Substitutions in a minibinder against thiamine pyrimidine synthase

The target is thiamine pyrimidine synthase from Actinomycetota.

Target sequence: MRTAAALFGASAMLVTAACGSDDNETSTGTGSGDDSAEAEAKPAELTFVISATAIGPKEDMVLAAAKQLGYFEEEGITLNIENADGSQASLQAIVSGSADISAAEAGVIAVAVNNGLPVVATGGVVQNFPWQIATTPDSDIESGKDLKGKKIGVISLASGSYPYSKAFVEASGLNPESDVEFLPVGTGAQALGALEGGQVDALGLYGQGYQVIENTGVEFKYLENPEFFDGIRSITFVVSQDTLKNNADAVGRFQRAFYKGLVFAAENPEATVQYGYDEFPQVLNGAAPESRLADDVKSMKRWLASALPLEGTLADWSDWGFITDEEWEATQNYLVKTAQLPEALPLKDVWSDSLLKSSNEFDKDAAIADAKAGYKG

Starting binder sequence: MVSEEDKEEFLKLFDKVMNADLKTFDDLDKKLTEFLKKFTPAEIFELSDYVPEDSTHFVLRKSFK

Co-folded model of the target and the binder:
């Protein structure tokens, strides 16, 4: 009986059950509502690879917050976070098995699939379209129709800002070849100078490109994107086909922890940025956190507006990461229109929503409570 | 794998296209496109990691038939 009383692994059995503690169909905690499901968050070690060139106040800090709050540990996941120098490098890491999961633009994933890479998108991250046309606040331009006879500054003729801006003009009922002029004006101070100096009447940039300028105290007026752009998705989670086949449960649990973190971020963007600094102190570039926090919170809120539903409140929101067939069609139509993809792919070749029902079975109220409790660093 | 010499030449050509105005863009784009013909689609995908993210699609479409 001394070995049976060996600290009576009862304490260890309780620890083992902690990862899937809730056990009823609709009962408490993280359980799915099945008695056997309560205890069965199998340990997994996953490597997430960041494909963006810079870590910042976007999905990276949501991931950081979820990790720092223990949401991956609750799912039985030891999460390693690495950075690749671009989307091709991150997808190669996924295919080789040196990483398990990344997040990438739908267009890059579609091209990768078209080129024969065995990858698949598994859950939405950025729900809203990131490109916008903007003017000065006092401009008489109120909608795309008002662009007739105007000049639009684009980043470069080799930038996505150019085909986006042409598609915007066309979707506004104008001829982009004759009704509008497009001038390459760069980004940042150069683009702002062109707009303020009257070289152009509007800019076509993406949200983070505007946010960098706005952090200097500049304001923009943003035109509503025409209906053609409705439902276009941007960043999704991506895994190899092998990982989806052989490690589906861990991927689903990863997404569940991330979406719980997204609820936290929606309620408390400031704490999300602060946890981001804890996980990625290099984003501070030697600055004190307090000197960056206000601007990074503005950027985080802007990103959240692109990642969260346009209507309703946090209490109303559900179905995190789902992309409908119609939204995938709209996304691929845009990619083909802008020459990012030569032709639309069958949805089953680029997308699987098979994990998302399970990935939505998280305790939203617990995430909100954590967010109201605030940053604990 | 793209050689360092080819990567350097790619970046020189891309920089010219990136900074082109409306008058010079088509000719510079043709030169870049001709240079890229020696690469496989996978190699062009590799090269796309070396350009700004908002220009990735411009490079990737060079791999289309």
């Amino acid at each position: 009986m001394r070995t049976a009383a060996a600290l009576f692994g009862a304490s260890a059995m309780l620890v083992t059950a902690a990862c899937g503690s809730d056990d009823n169909e609709t009962s408490t905690g993280t359980g799915s509502g099945d008695d056997s499901a309560e205890a069965e968050a199998k340990p997994a070690e996953l490597t997430f690879v960041i494909s963006a060139t810079a870590i910042g106040p976007k999905e990276d800090m949501v991931l950081a917050a979820a990790k720092q709050l223990g949401y991956f540990e609750e799912e039985g996941i030891t999460l390693n976070i690495e950075n690749a120098d671009g989307s091709q490098a991150s997808l190669q890491a996924i295919v080789s098995g040196s990483a398990d999961i990344s997040a990438a633009e739908a267009g890059v994933i579609a091209v990768a699939v078209n080129n024969g890479l065995p990858v698949v998108a598994t859950g939405g991250v950025v729900q809203n379209f990131p490109w916008q046309i903007a003017t000065t606040p006092d401009s008489d331009i109120e909608s795309g129709k008002d662009l007739k006879g105007k000049k639009i500054g684009v980043i470069s003729l080799a930038s996505g800002s150019y085909p986006y801006s042409k598609a915007f003009v066309e979707a506004s009922g104008l001829n982009p070849e004759s009704d509008v002029e497009f001038l390459p004006v760069g980004t940042g101070a150069q683009a702002l100078g062109a707009l303020e100096g009257g070289q152009v009447d509007a800019l076509g940039l993406y949200g983070q490109g505007y946010q960098v300028i706005e952090n200097t105290g500049v304001e923009f007026k943003y035109l509503e994107n025409p209906e053609f752009f409705d439902g276009i998705r941007s960043i999704t989670f991506v895994v190899s086909q092998d990982t989806l086949k052989n490690n589906a449960d861990a991927v689903g649990r990863f997404q569940r922890a991330f979406y719980k973190g997204l609820v936290f971020a929606a309620e408390n963007p400031e704490a999300t940025v602060q946890y981001g600094y804890d996980e990625f102190p290099q984003v501070l570039n030697g600055a004190a956190p307090e000197s960056r926090l206000a601007d990074d919170v503005k950027s985080m809120k802007r990103w959240l507006a692109s990642a969260l539903p346009l209507e309703g409140t946090l209490a109303d929101w559900s179905d995190w990461g789902f992309i409908t067939d119609e939204e995938w069609e709209a996304t691929q139509n845009y990619l083909v229109k802008t020459a990012q993809l030569p032709e639309a792919l069958p949805l089953k070749d680029v997308w699987s929503d098979s994990l998302l029902k399970s990935s939505n079975e998280f305790d939203k109220d617990a995430a909100i409570a954590d967010a109201k409790a605030g940053y604990k660093g | 794998m793209v050689s360092e010499e080819d990567k350097e030449e790619f970046l020189k050509l891309f920089d010219k296209v990136m900074n082109a105005d409306l008058k010079t863009f088509d000719d510079l784009d043709k030169k870049l496109t001709e240079f890229l013909k020696k690469f496989t689609p996978a190699e062009i995908f590799e090269l796309s990691d070396y350009v700004p993210e908002d220009s990735t699609h411009f490079v990737l479409r060079k791999s289309f038939k």

All structures here are computed, and every effect on binding is a prediction drawn from the modelled interface, not a measurement.

What happens with F to Y at position 64 of the binder? Predicted binding is weaker, so the starting design remains the parent, the best design so far and the one on which the next is built. F64 sits in a loop at the binder's end, against target residues V111, Q340, L341 and P342. Tyrosine gains a hydrogen bond to the Q340 backbone but leaves V111, which suggests that the polar bond is poor compensation for lost nonpolar contact.

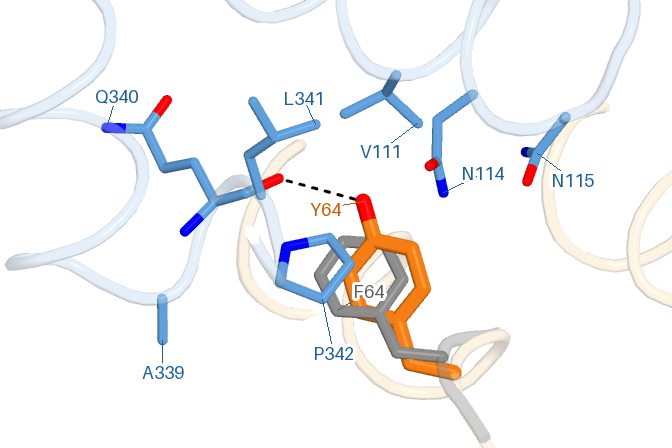
F to Y at position 64, with the old side chain gray, the new one orange and target residues, including V111, Q340, L341 and P342, blue. Here and below, any dashes link polar atoms that lie close in one sampled model; the text goes by what most predictions agree on, which may be fewer bonds.

How does F to W at position 45 fare? It is predicted to be harmless but no help, and the parent stays. From the third helix, binder F45 rests on target Q88, L91, V108 and A112. Tryptophan keeps these except for trading V108 for V111, so this largely nonpolar patch seems to accept a bigger ring without rewarding it.

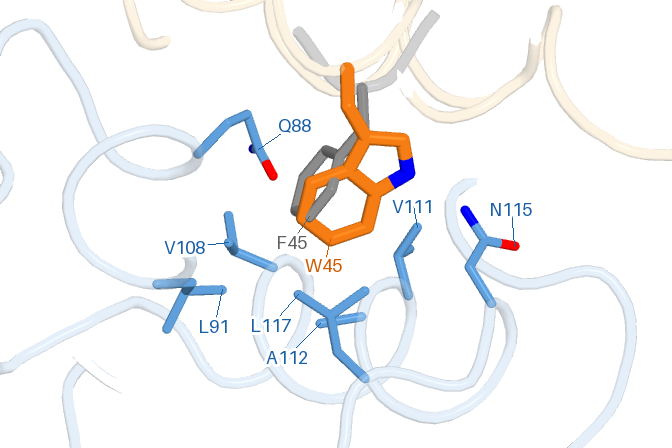
F to W at position 45, with target Q88, L91, V108, V111 and A112.

What about A to W at position 20 together with H to D at position 57? The design ranks far lower and is dropped. In the parent, binder loop residue A20 grazes target L157 and P184, while H57, in the binder's fourth helix, lies against target Q340. The new design cannot be placed on the target reliably. Either the added bulk or the new negative charge could be responsible.

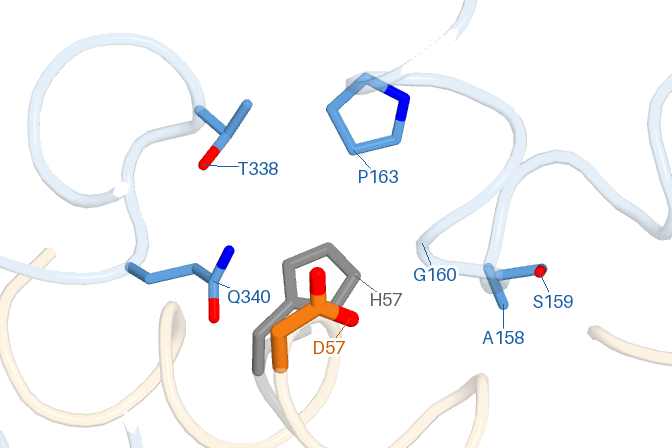
H to D at position 57, with target A158, S159, G160 and Q340.

Does D to N at position 21 make a difference? It is predicted to weaken binding and is not kept. The substitution removes a negative charge from a binder loop, where either side chain only brushes target L157 and P184. Elsewhere, binder F14 and R61 gain contact with target A158 and A339, respectively, so the contacts do not explain the decline.

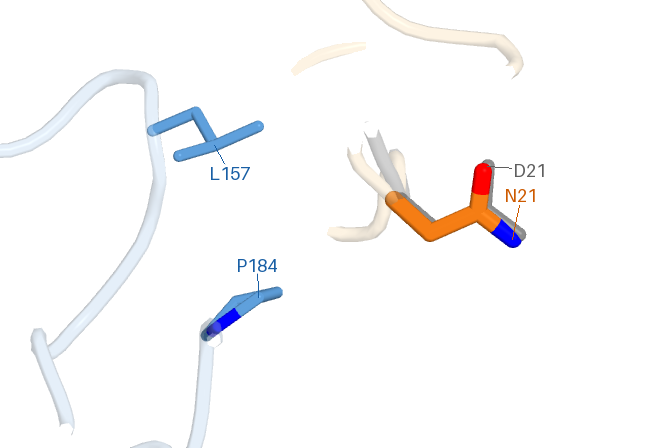
D to N at position 21, with target L157 and P184.

And E to T at position 46? This design ranks lower, leaving the parent in place. Both side chains, on the binder's third helix, make only marginal contact with target Q88. However, the backbone hydrogen bond from binder M18 to target S156 disappears. Threonine suits helices less well than glutamate, so an indirect shift in the binder is one possible cause.

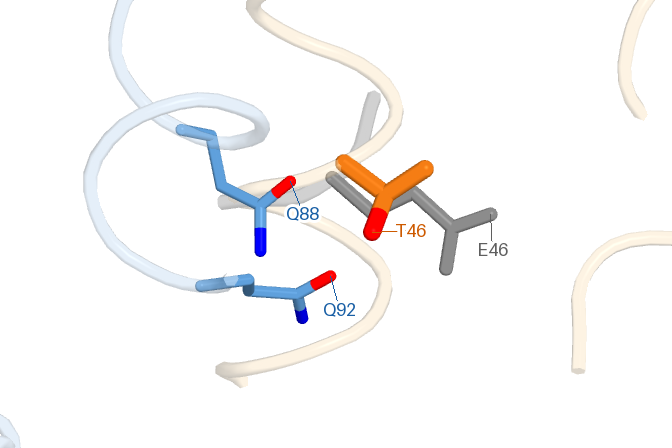
E to T at position 46, with target Q88 and Q92.

What does V in place of F at position 64 do? Predicted binding is much weaker, and F64 stays. Where the ring spans target V111, Q340, L341 and P342, valine touches only P342. Binder F14 and R61 again pick up target A158 and A339, but that apparently cannot make up for a side chain too short to cover the patch.

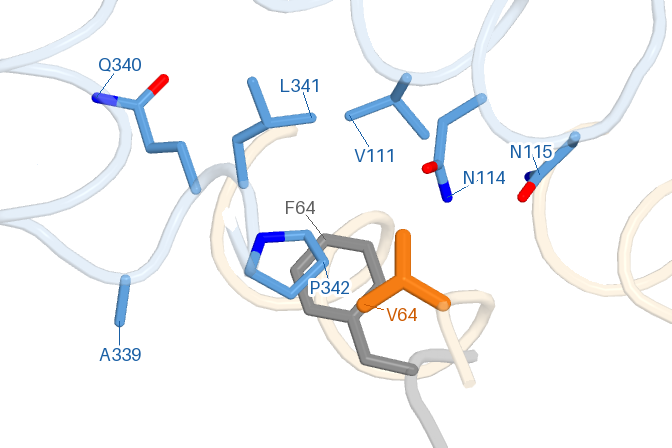
F to V at position 64, with target V111, Q340, L341 and P342.

What if F to Y at position 58 is combined with F to M at position 64? The pair is predicted to be very harmful and is discarded. In the binder's fourth helix, Y58 lies on target A158 just as F58 does, and M64 reaches the same target residues as F64. Binder D54 loses target Y206, while binder R61 gains target A339. These small shifts hardly explain so large a drop. The added hydroxyl or the loss of a rigid ring may be costly, but this design cannot separate them.

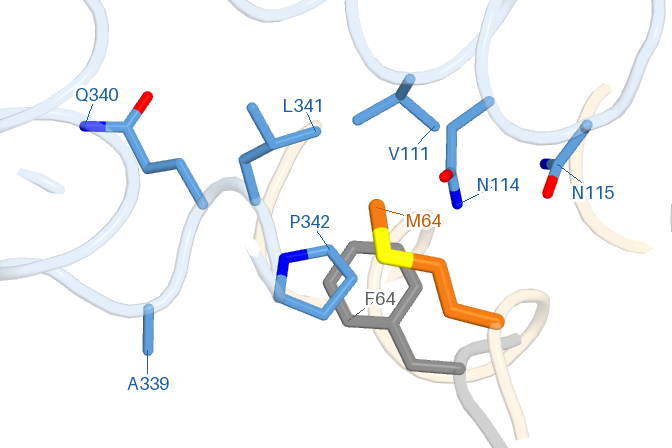
F to M at position 64, with target V111, Q340, L341 and P342.

Where does P to T at position 41 rank? About level with the parent, which is retained. Proline, in the binder's third helix, only skims target N115, whereas threonine settles against it. Binder F45 meanwhile exchanges target L91 and V108 for V111 and N115, so the gains and losses may cancel.

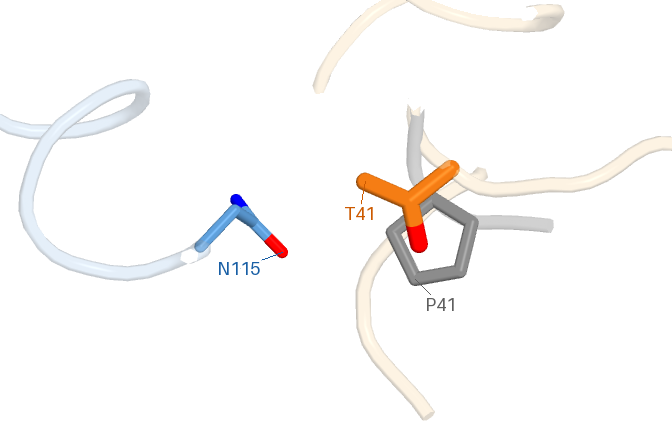
P to T at position 41, with target N115.

What comes of M to D at position 18 along with R to Q at position 61? Together they are predicted to strengthen binding, and this design becomes the parent. M18, in the binder's first helix, touches target S156 and makes a backbone hydrogen bond to it. D18 also hydrogen-bonds to S156 and adds a salt bridge with target R2. In the fourth helix, binder R61 grazes target T338 and A339, and Q61 grazes only A339.

Binder D54 now forms its own salt bridge with target R2, binder P52 rests against that arginine, and binder F14 meets target A158. Acidic side chains gathering around a positive charge are a plausible source of the gain, though neither substitution is tested alone.

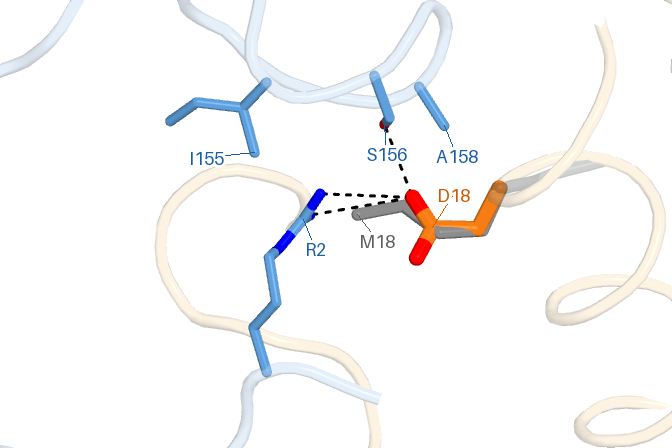
M to D at position 18, with target R2, I155, S156 and A158.

How does the new parent respond to H to L at position 57? The design ranks far lower and is set aside. In this parent, binder H57 fits against target G107, V108 and Q340; with leucine, the binder's placement becomes too uncertain to read contacts from. Both designs that replace H57 end this way, suggesting that the site favors histidine's flat ring and capacity for hydrogen bonds.

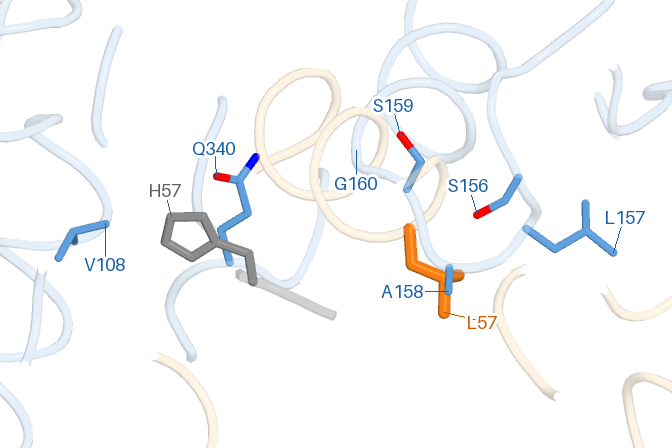
H to L at position 57, laid onto the parent's pose, with target V108, A158, S159 and Q340.

What is the effect of F to K at position 25 plus E to I at position 53? Predicted binding is far weaker, and neither is carried forward. In the binder's second helix, K25 still touches target L157, but brings a charge to a nonpolar neighbor. Binder E53 contacts target A52 and hydrogen-bonds to the T53 backbone, whereas isoleucine, with no polar side-chain group, finds no lasting contact. Binder D18, P52 and D54 all lose target R2 as well. That may account for much of the drop, whichever substitution causes it.

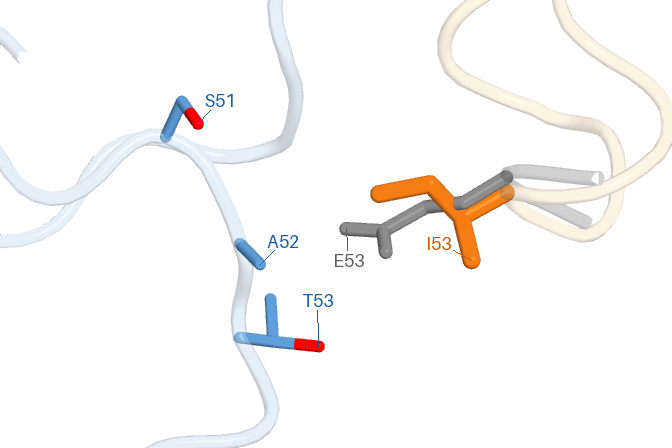
E to I at position 53, with target S51, A52 and T53.

How about D to V at position 49 with Y to F at position 50? The pair is predicted to be harmful, so the parent stands. D49, in the binder's third helix, touches target G86 and Q88 and hydrogen-bonds to the backbone of S87, Q88 and A89. A carboxylate suits the exposed backbone amides at the start of a helix like this one. Valine cannot make those bonds and merely brushes target Q88 and Q92.

Binder E53 gains hydrogen bonds to target S87, but binder F45 trades target L91 and V108 for L117, and binder F64 loses target V111. Neither ring at position 50 holds a consistent target contact, making the loss of D49 the likelier, though unproven, cause.

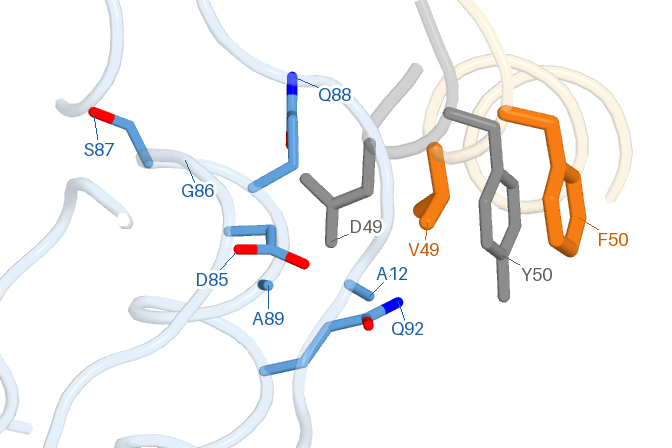
D to V at position 49 and Y to F at position 50, with target G86, S87, Q88, A89 and Q92.

What happens with F to M at position 45? The design ranks higher and becomes the parent. Binder M45 keeps target Q88 and A112, gives up L91 and V108, and reaches N115 and L117. Binder S63 also gains a hydrogen bond to target N115. Since tryptophan here made no clear difference to the earlier parent, the benefit may come from a flexible side chain that adapts to the surface better than a ring.

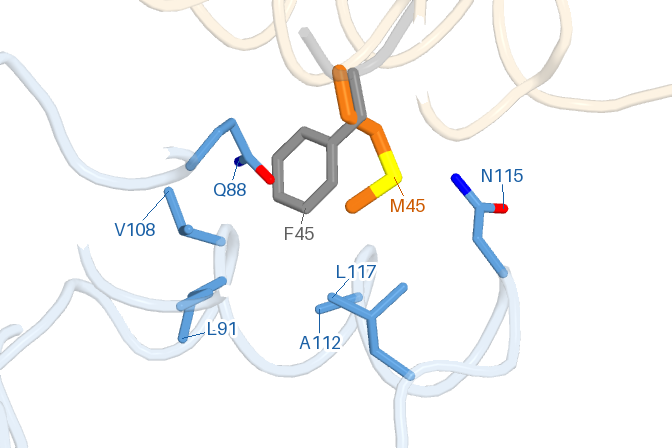
F to M at position 45, with target Q88, L91, V108, A112, N115 and L117.

Which design is best overall? The one combining M to D at position 18, F to M at position 45 and R to Q at position 61. It ranks higher than the starting design, and its interface is predicted with confidence.

Final binder sequence: MVSEEDKEEFLKLFDKVDNADLKTFDDLDKKLTEFLKKFTPAEIMELSDYVPEDSTHFVLQKSFK

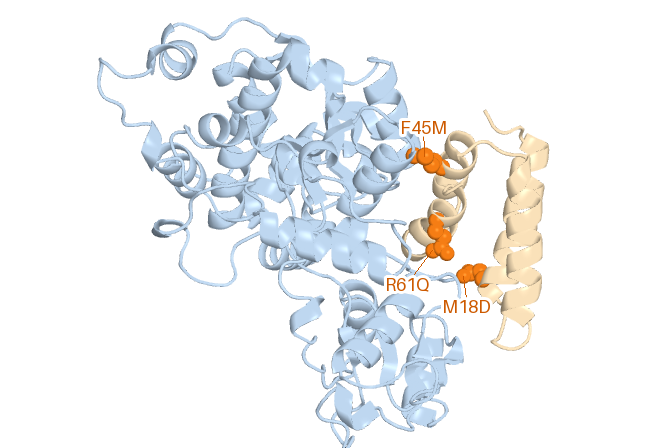
The final complex, with the target pale blue, the binder pale orange and the substituted side chains D18, M45 and Q61 as orange spheres.

So what does this target want from a binder? The predictions favor acidic side chains at binder positions 18 and 54 around target R2, with D18 also bonding to target S156 and D54 to S159 and G160. They favor aspartate at 49, facing the backbone of target S87 to A89, and histidine at 57, which in the final model hydrogen-bonds to target E105 and Q340. For nonpolar contact, they favor a flexible methionine at 45 and phenylalanine at 64. Binder F14, L22, F25 and F58 cover target L157 and A158, and binder L60 rests on target V111.

The predictions disfavor shrinking F64 or giving it a hydroxyl, and replacing H57. Designs that swap D49 or E53 for a nonpolar residue also rank lower, though each carries a second substitution. Even at the fringe of the interface, D21 and E46 are preferred to asparagine and threonine, so light contact does not make a position free to change.